A binder for this bacterial NodB homology domain-containing protein had to grip a site built largely from loops, where aromatic rings lay among charged side chains and exposed backbone. The chemical problem was to cover the nonpolar surfaces without stranding the polar groups between them.

Target sequence: MKIISCAAILTAAAMPCTAVYAADNTKKGYGQGTAVDEKNRPLGAVEFNSRYGGLDAFALSGDSSRIIITFDQGYENGYTSKILDTLKEKDVQAIFFLTGSYARTEHELVKRMIDEGHIIGNHGMTHASLPTLSEENEKEEIMSLHSYVLDNYGYEMQYFRCPCGEYSERALETAKDCGYRTIFWSSAYVDWKTDAQPLPADGLKKLSDAAHGGEILLLHSVSATNAEILGDLIDSFRAKGYKV

Starting binder, a 64-residue minibinder with three helices: MKLTRKEAEEALLKEVEDYVKEYEKKNGPPDREAFYKFFDEFKKKNPDPELYEIFRFMGSLYFF

Here is the predicted structure of the unmutated complex.
Amino acid sequence: MKIISCAAILTAAAMPCTAVYAADNTKKGYGQGTAVDEKNRPLGAVEFNSRYGGLDAFALSGDSSRIIITFDQGYENGYTSKILDTLKEKDVQAIFFLTGSYARTEHELVKRMIDEGHIIGNHGMTHASLPTLSEENEKEEIMSLHSYVLDNYGYEMQYFRCPCGEYSERALETAKDCGYRTIFWSSAYVDWKTDAQPLPADGLKKLSDAAHGGEILLLHSVSATNAEILGDLIDSFRAKGYKV
Amino acid sequence: MKLTRKEAEEALLKEVEDYVKEYEKKNGPPDREAFYKFFDEFKKKNPDPELYEIFRFMGSLYFF
């Protein structure tokens, strides 16, 4: 594309056009879906990796021998300490994706996550849906929390999870350009209704039956049921032959 | 009146739950667009950015 400067100067040799292929910002909501392949992997997660792996965005990990347990941390409901106790007892590292609010207010829990060897992930400074922001504000959403966690915890985050489960090609490319790998999930269930928690046996069965190689499990630590079943769930994954 | 952090969070959860219940009486489950209008209304009434961020996190869980 040839750009000619304003009327004062026309060197006619085109100025370089730096905006030739702006990434598409059509907002999409992620969901793994219910249909699975022959390896028990949700087709939505398989298709996500196929479509967006070139942008360093994944709903399944590349290690089919392992299940990765992850938590989105937006507020504290009193169960995270017990969840950390269980992870320690079972010798499991998890990923905790923090919002800015969580990182600013739950200093002792965040420090504990780091000290006990968990991975801290970036869930956006304000939990804003990235496609609703300008490109400059997408970068600020990611990098302001990056800097806050580095400055206040001495920890450099490398994994991002899109707030609200909402993304676009532009948002994924922006996260990649910030040095991040973007992580979605291939298993989740309705665990956030603090007044309507799944029965523990039902939750355990559902999550156990959904196990697959390369699974990224999304849980919320506000869930009393998750706090109760996590140990047995880890045992179930290991009994099926997965590393956790 | 000043609430503790826990009391404020409980109040936010109740407001999201009440919105969903009242919305469903007339409309079926709220979609993302309905939630974004609800978030905007909350922000106008409650200028505290910390409460807004938590509120949006709580409401966005219904997107799944």
């Amino acid at each position: 594309m040839k750009i000619i400067s304003c009327a004062a100067i026309l060197t006619a040799a085109a100025m370089p056009c730096t905006a030739v292929y702006a990434a598409d910002n059509t907002k999409k909501g992620y969901g793994q879906g219910t249909a699975v392949d022959e390896k028990n992997r949700p087709l939505g997660a398989v298709e996500f990796n196929s479509r967006y792996g070139g942008l360093d965005a994944f709903a399944l990990s590349g290690d089919s021998s392992r299940i990765i347990i992850t938590f989105d941390q937006g507020y504290e409901n009193g169960y995270t300490s017990k969840i950390l106790d269980t992870l320690k007892e079972k010798d499991v590292q998890a990923i905790f994706f923090l919002t800015g609010s969580y990182a600013r207010t739950e200093h002792e829990l965040v420090k504990r996550m780091i000290d006990e060897g968990h991975i801290i992930g970036n869930h956006g400074m304000t939990h804003a849906s990235l496609p609703t922001l300008s490109e400059e504000n997408e970068k600020e959403e990611i990098m302001s929390l990056h800097s806050y966690v580095l400055d206040n915890y001495g920890y450099e985050m490398q994994y991002f999870r899109c707030p609200c489960g909402e993304y676009s090609e532009r948002a994924l490319e922006t996260a990649k350009d910030c040095g991040y790998r973007t992580i979605f999930w291939s298993s989740a269930y309705v665990d956030w209704k603090t007044d309507a928690q799944p029965l523990p046996a039902d939750g355990l069965k559902k999550l156990s039956d959904a196990a697959h190689g390369g699974e990224i499990l999304l849980l919320h630590s506000v869930s009393a049921t998750n706090a109760e079943i996590l140990g047995d769930l880890i045992d179930s994954f290991r009994a099926k032959g997965y590393k956790v | 009146m000043k609430l503790t952090r826990k009391e404020a969070e409980e109040a936010l959860l109740k407001e999201v739950e009440d919105y969903v219940k009242e919305y469903e009486k007339k409309n079926g489950p709220p979609d993302r667009e309905a939630f974004y209008k609800f978030f905007d209304e909350f922000k106008k009434k409650n200028p505290d950015p910390e409460l807004y961020e938590i509120f949006r996190f709580m409401g966005s869980l219904y997107f799944f």

Every structure and outcome here was predicted, and none rests on a binding measurement. Each candidate was made from the working design, the best so far, and compared with it.

## Candidate 1: Helices 1 and 3

The first substitutions were Leu13→Lys, Glu53→Gln, Arg56→Thr and Leu61→Phe. On the target, Leu13 had grazed Tyr75 and Thr194, Glu53 had formed a salt bridge with Arg104, Arg56 had hydrogen-bonded to Thr126 and His127, and Leu61 had rested against Trp192 and His220.

The candidate underperformed in silico and was dropped. Lys13 and Gln53 found new hydrogen bonds and Phe61 additionally reached target Val222, but the salt bridge disappeared and Thr56 bonded only to target His127. Shortening the arginine may have cost more than the additions returned.

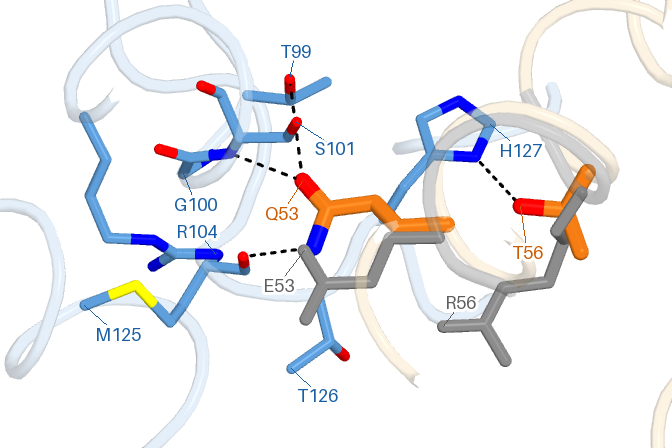
Glu53→Gln and Arg56→Thr near target Ser101, Arg104, Thr126 and His127, with old side chains gray, new ones orange and target residues blue. Dashes in these pictures mark polar contacts in a single prediction; the text follows the consensus of the predictions, so the two can differ.

## Candidate 2: Three charged positions

Arg5→Leu, Arg32→Met and Glu50→Ile replaced charges with nonpolar groups. Arg5 had hydrogen-bonded to target Thr105, while Arg32 and Glu50 had formed salt bridges with target Glu166 and Arg104, respectively.

This set underperformed by a wide margin in silico. Leu5 and Ile50 still touched the target and Met32 barely did, but their hydrogen bonds and both bridges were gone. Nonpolar contact apparently could not replace polar pairing.

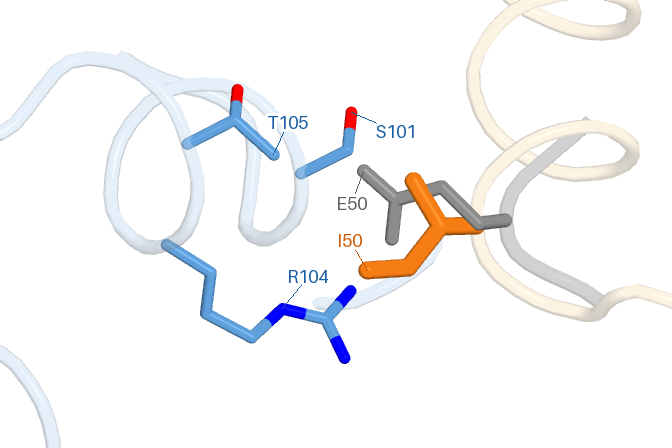
Glu50→Ile beside target Ser101, Arg104 and Thr105.

## Candidate 3: Helices 2 and 3

Tyr36→Arg, Ser60→Trp and Tyr62→Leu came together. Tyr36 had hydrogen-bonded to target Glu166, Ser60 had sat against target Cys164, and Tyr62 had brushed target Trp192 and Lys193.

In silico the candidate underperformed severely, with no reliable binding arrangement. Tryptophan may have been too bulky for the serine's space, though it was not tested alone.

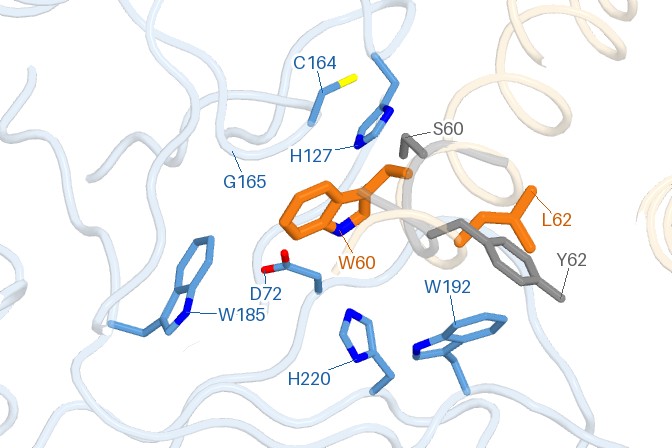
Ser60→Trp and Tyr62→Leu near target Cys164, Trp185, Trp192 and His220.

## Candidate 4: Across all three helices

Next came Glu9→Asn, Leu13→Pro, Lys43→Arg and Phe63→Met. Glu9 and Leu13 had skimmed target Tyr75, Lys43 had lacked a steady partner, and Phe63 had leaned on target Cys164 and Glu166.

The combination greatly underperformed in silico and could not be placed confidently. Proline, which lacks the backbone NH needed within a helix, may have disrupted helix 1.

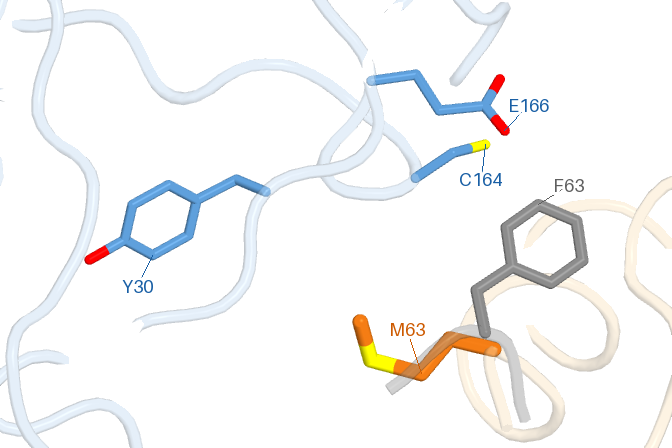
Phe63→Met, laid onto the earlier pose, near target Tyr30, Cys164 and Glu166.

## Candidate 5: Two tyrosines and helix 1

This candidate carried Glu9→Phe, Leu13→Asp, Tyr36→Phe and Tyr62→Asn. Three of the original residues had touched the target only lightly, while Tyr36 had hydrogen-bonded to target Glu166.

It too underperformed badly in silico, and its placement was uncertain. Phenylalanine lacks tyrosine's hydroxyl, so losing that bond was one plausible cause among several.

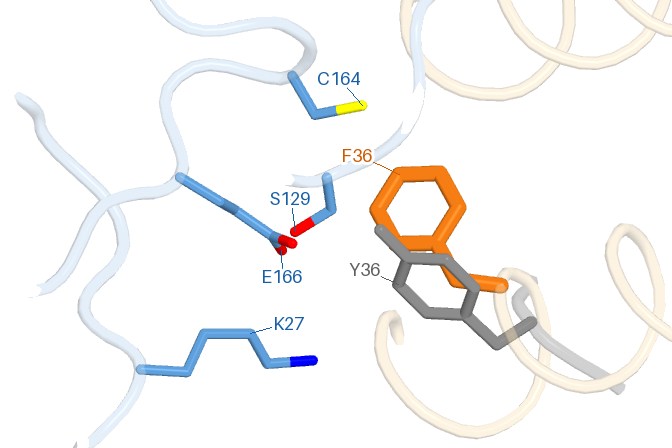
Tyr36→Phe near target Lys27, Ser129, Cys164 and Glu166.

## Candidate 6: Position 49

Pro49→Glu altered a helix 3 residue with no steady target contact. Performance in silico was essentially unchanged, and the starting binder remained the working design. Glu49 found no partner either, which probably explained the indifference, although binder Tyr62 now touched target Lys193.

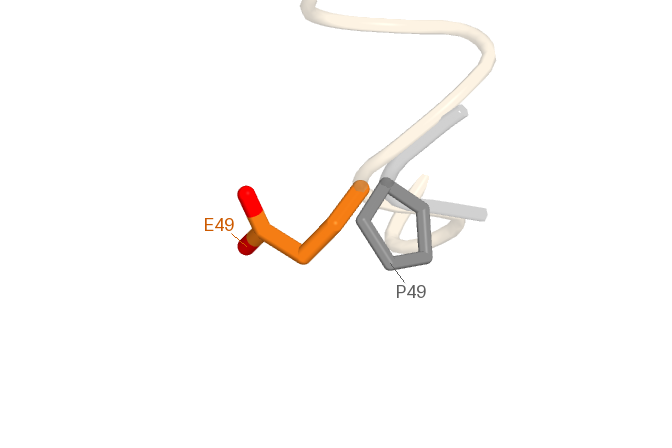
Pro49→Glu, with no target residue close enough to draw.

## Candidate 7: Position 57

Phe57→Gln replaced a helix 3 ring that had nestled against target Asp72, Gln73, Gly74, Tyr75 and His127.

This single substitution underperformed drastically in silico, leaving no dependable model of the complex. A flexible, polar amide presumably could not reproduce the broad, flat contact of the ring, which suggested that Phe57 was an anchor.

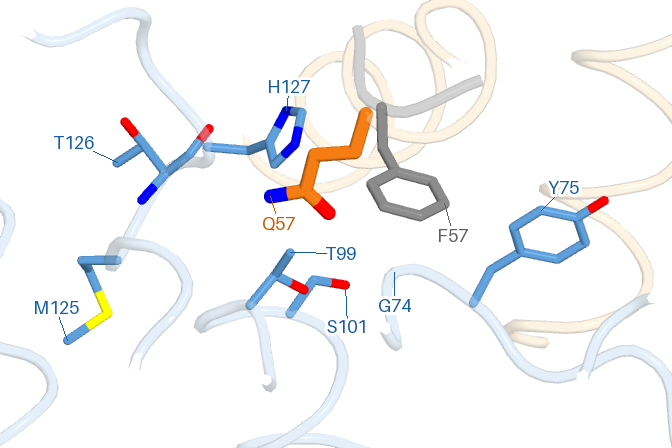
Phe57→Gln, laid onto the earlier pose, near target Gly74, Tyr75 and His127.

## Candidate 8: Along helix 3

Glu53→Thr, Phe55→Leu and Leu61→His were combined. Glu53 had paired with target Arg104 and touched target Thr126, Phe55 had made no steady contact, and Leu61 had lain against target Trp192 and His220.

The trio outperformed the starting binder in silico and became the working design. Thr53 gave up the salt bridge but touched target Ser101 and hydrogen-bonded to the backbone of target Thr126. Leu55 stayed clear of the interface, while His61 kept leucine's contacts and added a hydrogen bond to target His220. A ring with polar nitrogens may have suited this spot better than the phenylalanine tried earlier, but the credit could not be divided.

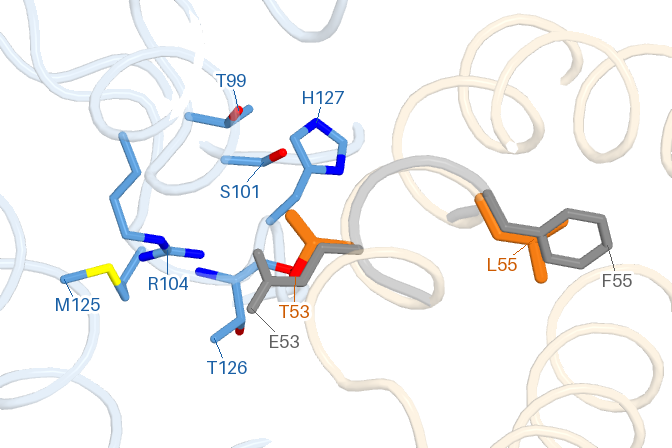
Glu53→Thr and Phe55→Leu near target Ser101, Arg104 and Thr126.

## Candidate 9: Position 9

Glu9→Asp shortened a helix 1 side chain that had grazed target Tyr75 and Glu76. The result in silico was about level, so Glu9 stayed. Asp9 still brushed Tyr75, and binder Lys6 lost its hydrogen bond to the Glu76 backbone, suggesting that these peripheral contacts mattered little.

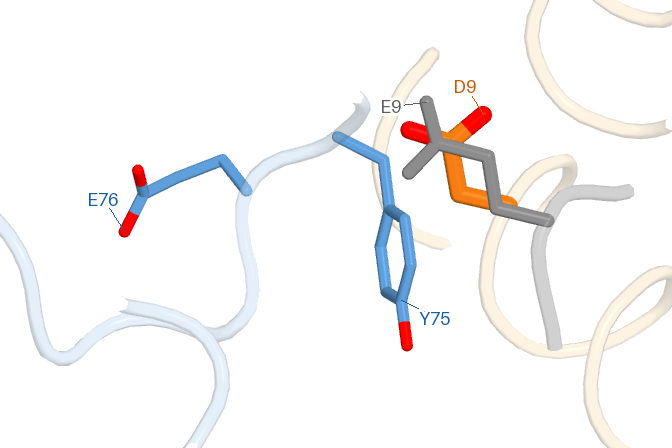
Glu9→Asp beside target Tyr75 and Glu76.

## Candidate 10: Moving tyrosines

The substitutions were Leu13→Ile, Thr53→Tyr, Tyr62→Thr and Phe64→Tyr. On the target, Leu13 had touched Thr194, Thr53 Ser101 and Thr126, Tyr62 Trp192, and Phe64 Cys164, Gly165 and Trp185.

The candidate underperformed heavily in silico, and no trustworthy pose emerged. Crowding at position 53 or a buried hydroxyl at 64 could have been responsible.

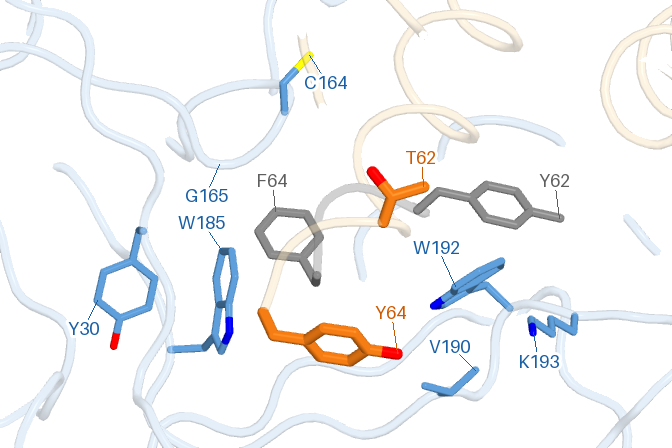
Phe64→Tyr and Tyr62→Thr, laid onto the earlier pose, near target Cys164, Trp185 and Trp192.

## Candidate 11: Position 36

Tyr36→His exchanged the helix 2 ring that had both touched and hydrogen-bonded to target Glu166.

Histidine outperformed tyrosine in silico and was carried forward. It preserved both interactions, while binder Arg32 gained contact with target Gly29 and binder Arg56 lost some packing against target Thr126. The smaller ring may have presented its hydrogen-bond donor more comfortably, though the contacts alone did not explain the gain.

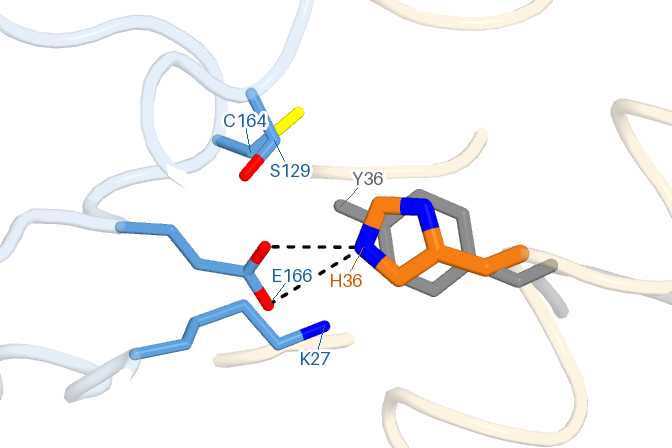
Tyr36→His near target Lys27, Ser129, Cys164 and Glu166.

## Candidate 12: Charges and a ring

Lys6→Glu, Glu17→Ala, Arg56→Glu and Phe57→Trp were introduced together. Lys6 had bonded to the backbone of target Glu76, Glu17 had lain near the like-charged target Asp195, Arg56 had bonded to target Thr126, and Phe57 had added target His123 to its contacts.

The candidate underperformed sharply in silico, with no credible placement. Glutamate cannot donate arginine's hydrogen bonds, and tryptophan may have overfilled the space; any relief of repulsion at position 17 was hidden.

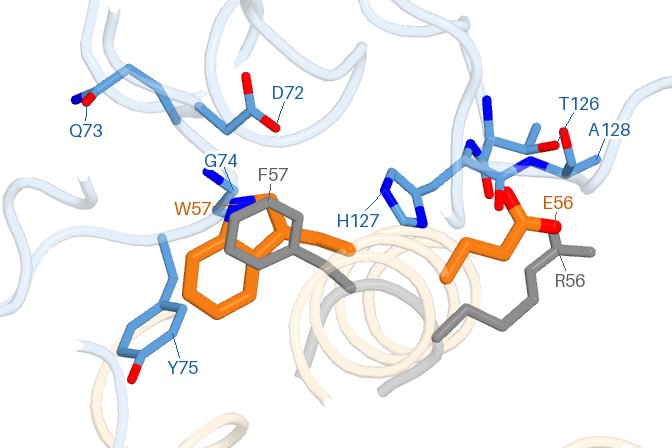
Phe57→Trp and Arg56→Glu, laid onto the earlier pose, near target Tyr75, Thr126 and His127.

## Candidate 13: The C-terminus and two outlying positions

Phe35→Leu and Pro49→Glu, at positions without steady target contact, accompanied Phe63→Met and Phe64→Met. Both terminal phenylalanines had touched target Cys164, with Phe63 also reaching target Glu166 and Phe64 target Gly165 and Trp185.

Together they outperformed the working design in silico, and all four were kept. Leu35 and Glu49 remained off the interface. Met63 retained Cys164, while Met64 shifted to target Leu218 and His220, perhaps because its flexible chain could reach where a rigid ring could not. No substitution could be credited alone, but Met63 now seemed an unlikely cause of candidate 4's result.

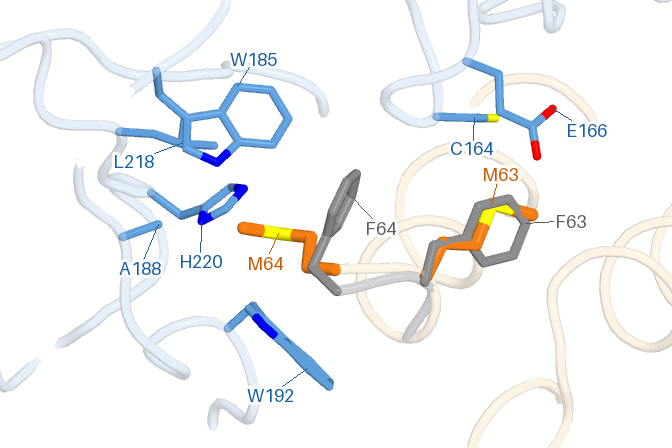
Phe64→Met and Phe63→Met near target Cys164, Trp185, Leu218 and His220.

## Candidate 14: Three arginines and a tyrosine

Arg5→Gly, Arg32→His and Arg56→Lys were joined by Tyr62→Phe. On the target, Arg5 had bonded to Ser101 and Thr105, Arg32 to Glu166 and the Cys164 backbone, and Arg56 to Thr126, while Tyr62 had rested on Trp192.

In silico, this version underperformed. Phe62 kept its contact, but Gly5 had none, His32 held only Glu166, and Lys56 retained just a backbone bond to Thr126. Arginine's reach and multiple donors were probably hard to replace.

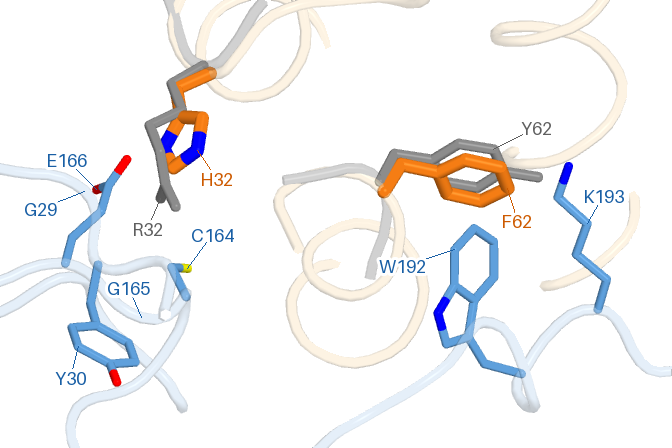
Arg32→His and Tyr62→Phe near target Cys164, Glu166 and Trp192.

## Candidate 15: Donors and a ring

This candidate combined Arg5→Lys, Arg32→Tyr, His36→Phe and Phe57→Val. Arg5 had bonded to target Ser101 and Thr105, Arg32 and His36 had shared target Glu166, and Phe57 had lain by target Tyr75 and His127.

It underperformed markedly in silico and lacked a convincing pose. Disturbing both partners of Glu166 while shrinking the presumed anchor probably removed too much support.

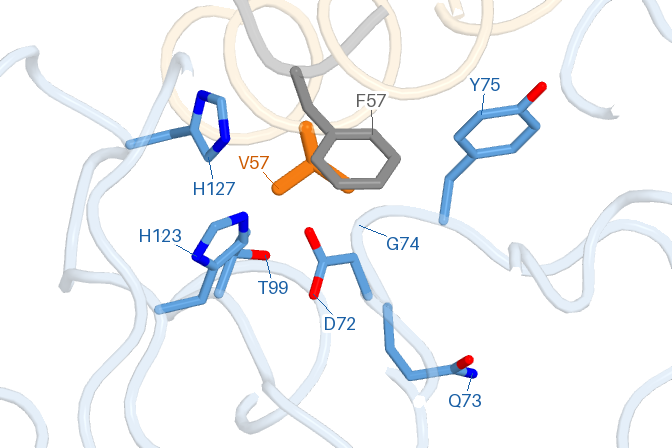
Phe57→Val, laid onto the earlier pose, near target Tyr75, His123 and His127.

## Candidate 16: One face of helix 3

Glu50→Gly, Thr53→Asp, Arg56→Glu and Phe57→Leu changed the residues that had paired with target Arg104, touched and hydrogen-bonded to target Thr126, and covered the target's Asp72–Tyr75 stretch.

Underperformance in silico was pronounced, and the binder's position was unresolved. Glycine may have loosened the helix, and losing the salt bridge, arginine donors and aromatic ring probably compounded the damage.

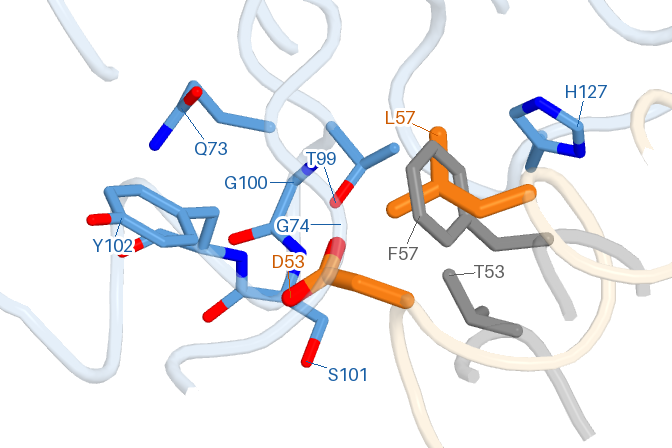
Phe57→Leu and Thr53→Asp, laid onto the earlier pose, near target Gly74, Ser101 and His127.

## Candidate 17: Around target Tyr75 and Glu166

Glu9→Lys and Met58→Val altered two residues lying against target Tyr75, and His36→Gly removed a partner of target Glu166.

The candidate underperformed substantially in silico. Both Tyr75 contacts survived, Lys9 bonded to the backbone of target Glu76, and binder Lys21 paired with target Asp195. However, Gly36 made no steady contact, binder Arg5 lost its hold, and binder Arg32 approached the like-charged target Lys27. The missing histidine was a plausible contributor.

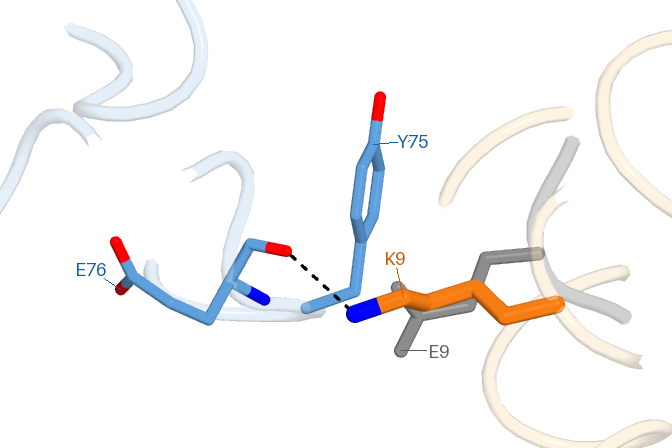
Glu9→Lys beside target Tyr75 and Glu76.

## What the site favored

Candidate 13 was the best overall, far outperforming the starting binder in silico with a confidently modelled interface.

Final sequence: MKLTRKEAEEALLKEVEDYVKEYEKKNGPPDREALHKFFDEFKKKNPDEELYTILRFMGSHYMM

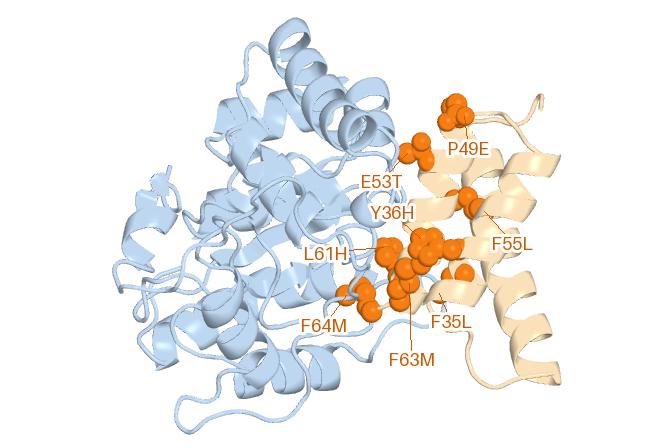
The final complex, with the target pale blue, the binder pale orange and side chains that differ from the start as orange spheres.

The predictions favored phenylalanine at binder position 57, against target Asp72–Tyr75, His123 and His127, and histidine at 36, bonded to target Glu166. These were the positions best supported by single substitutions.

Grouped substitutions pointed to a polar framework of Arg32 facing target Glu166, Glu50 facing target Arg104, Arg5 bonding to target Ser101 and Thr105, and Arg56 bonding to target Thr126. They also favored a compact Thr53, a hydrogen-bonding His61 beside target Trp192 and His220, and flexible methionines at 63 and 64.

The predictions argued against replacing Phe57, stripping the polar partners from target Glu166 and Arg104, or reversing the charge of Arg56. More tentatively, they disfavored bulky rings at binder positions 53 and 60, and proline or glycine in mid-helix.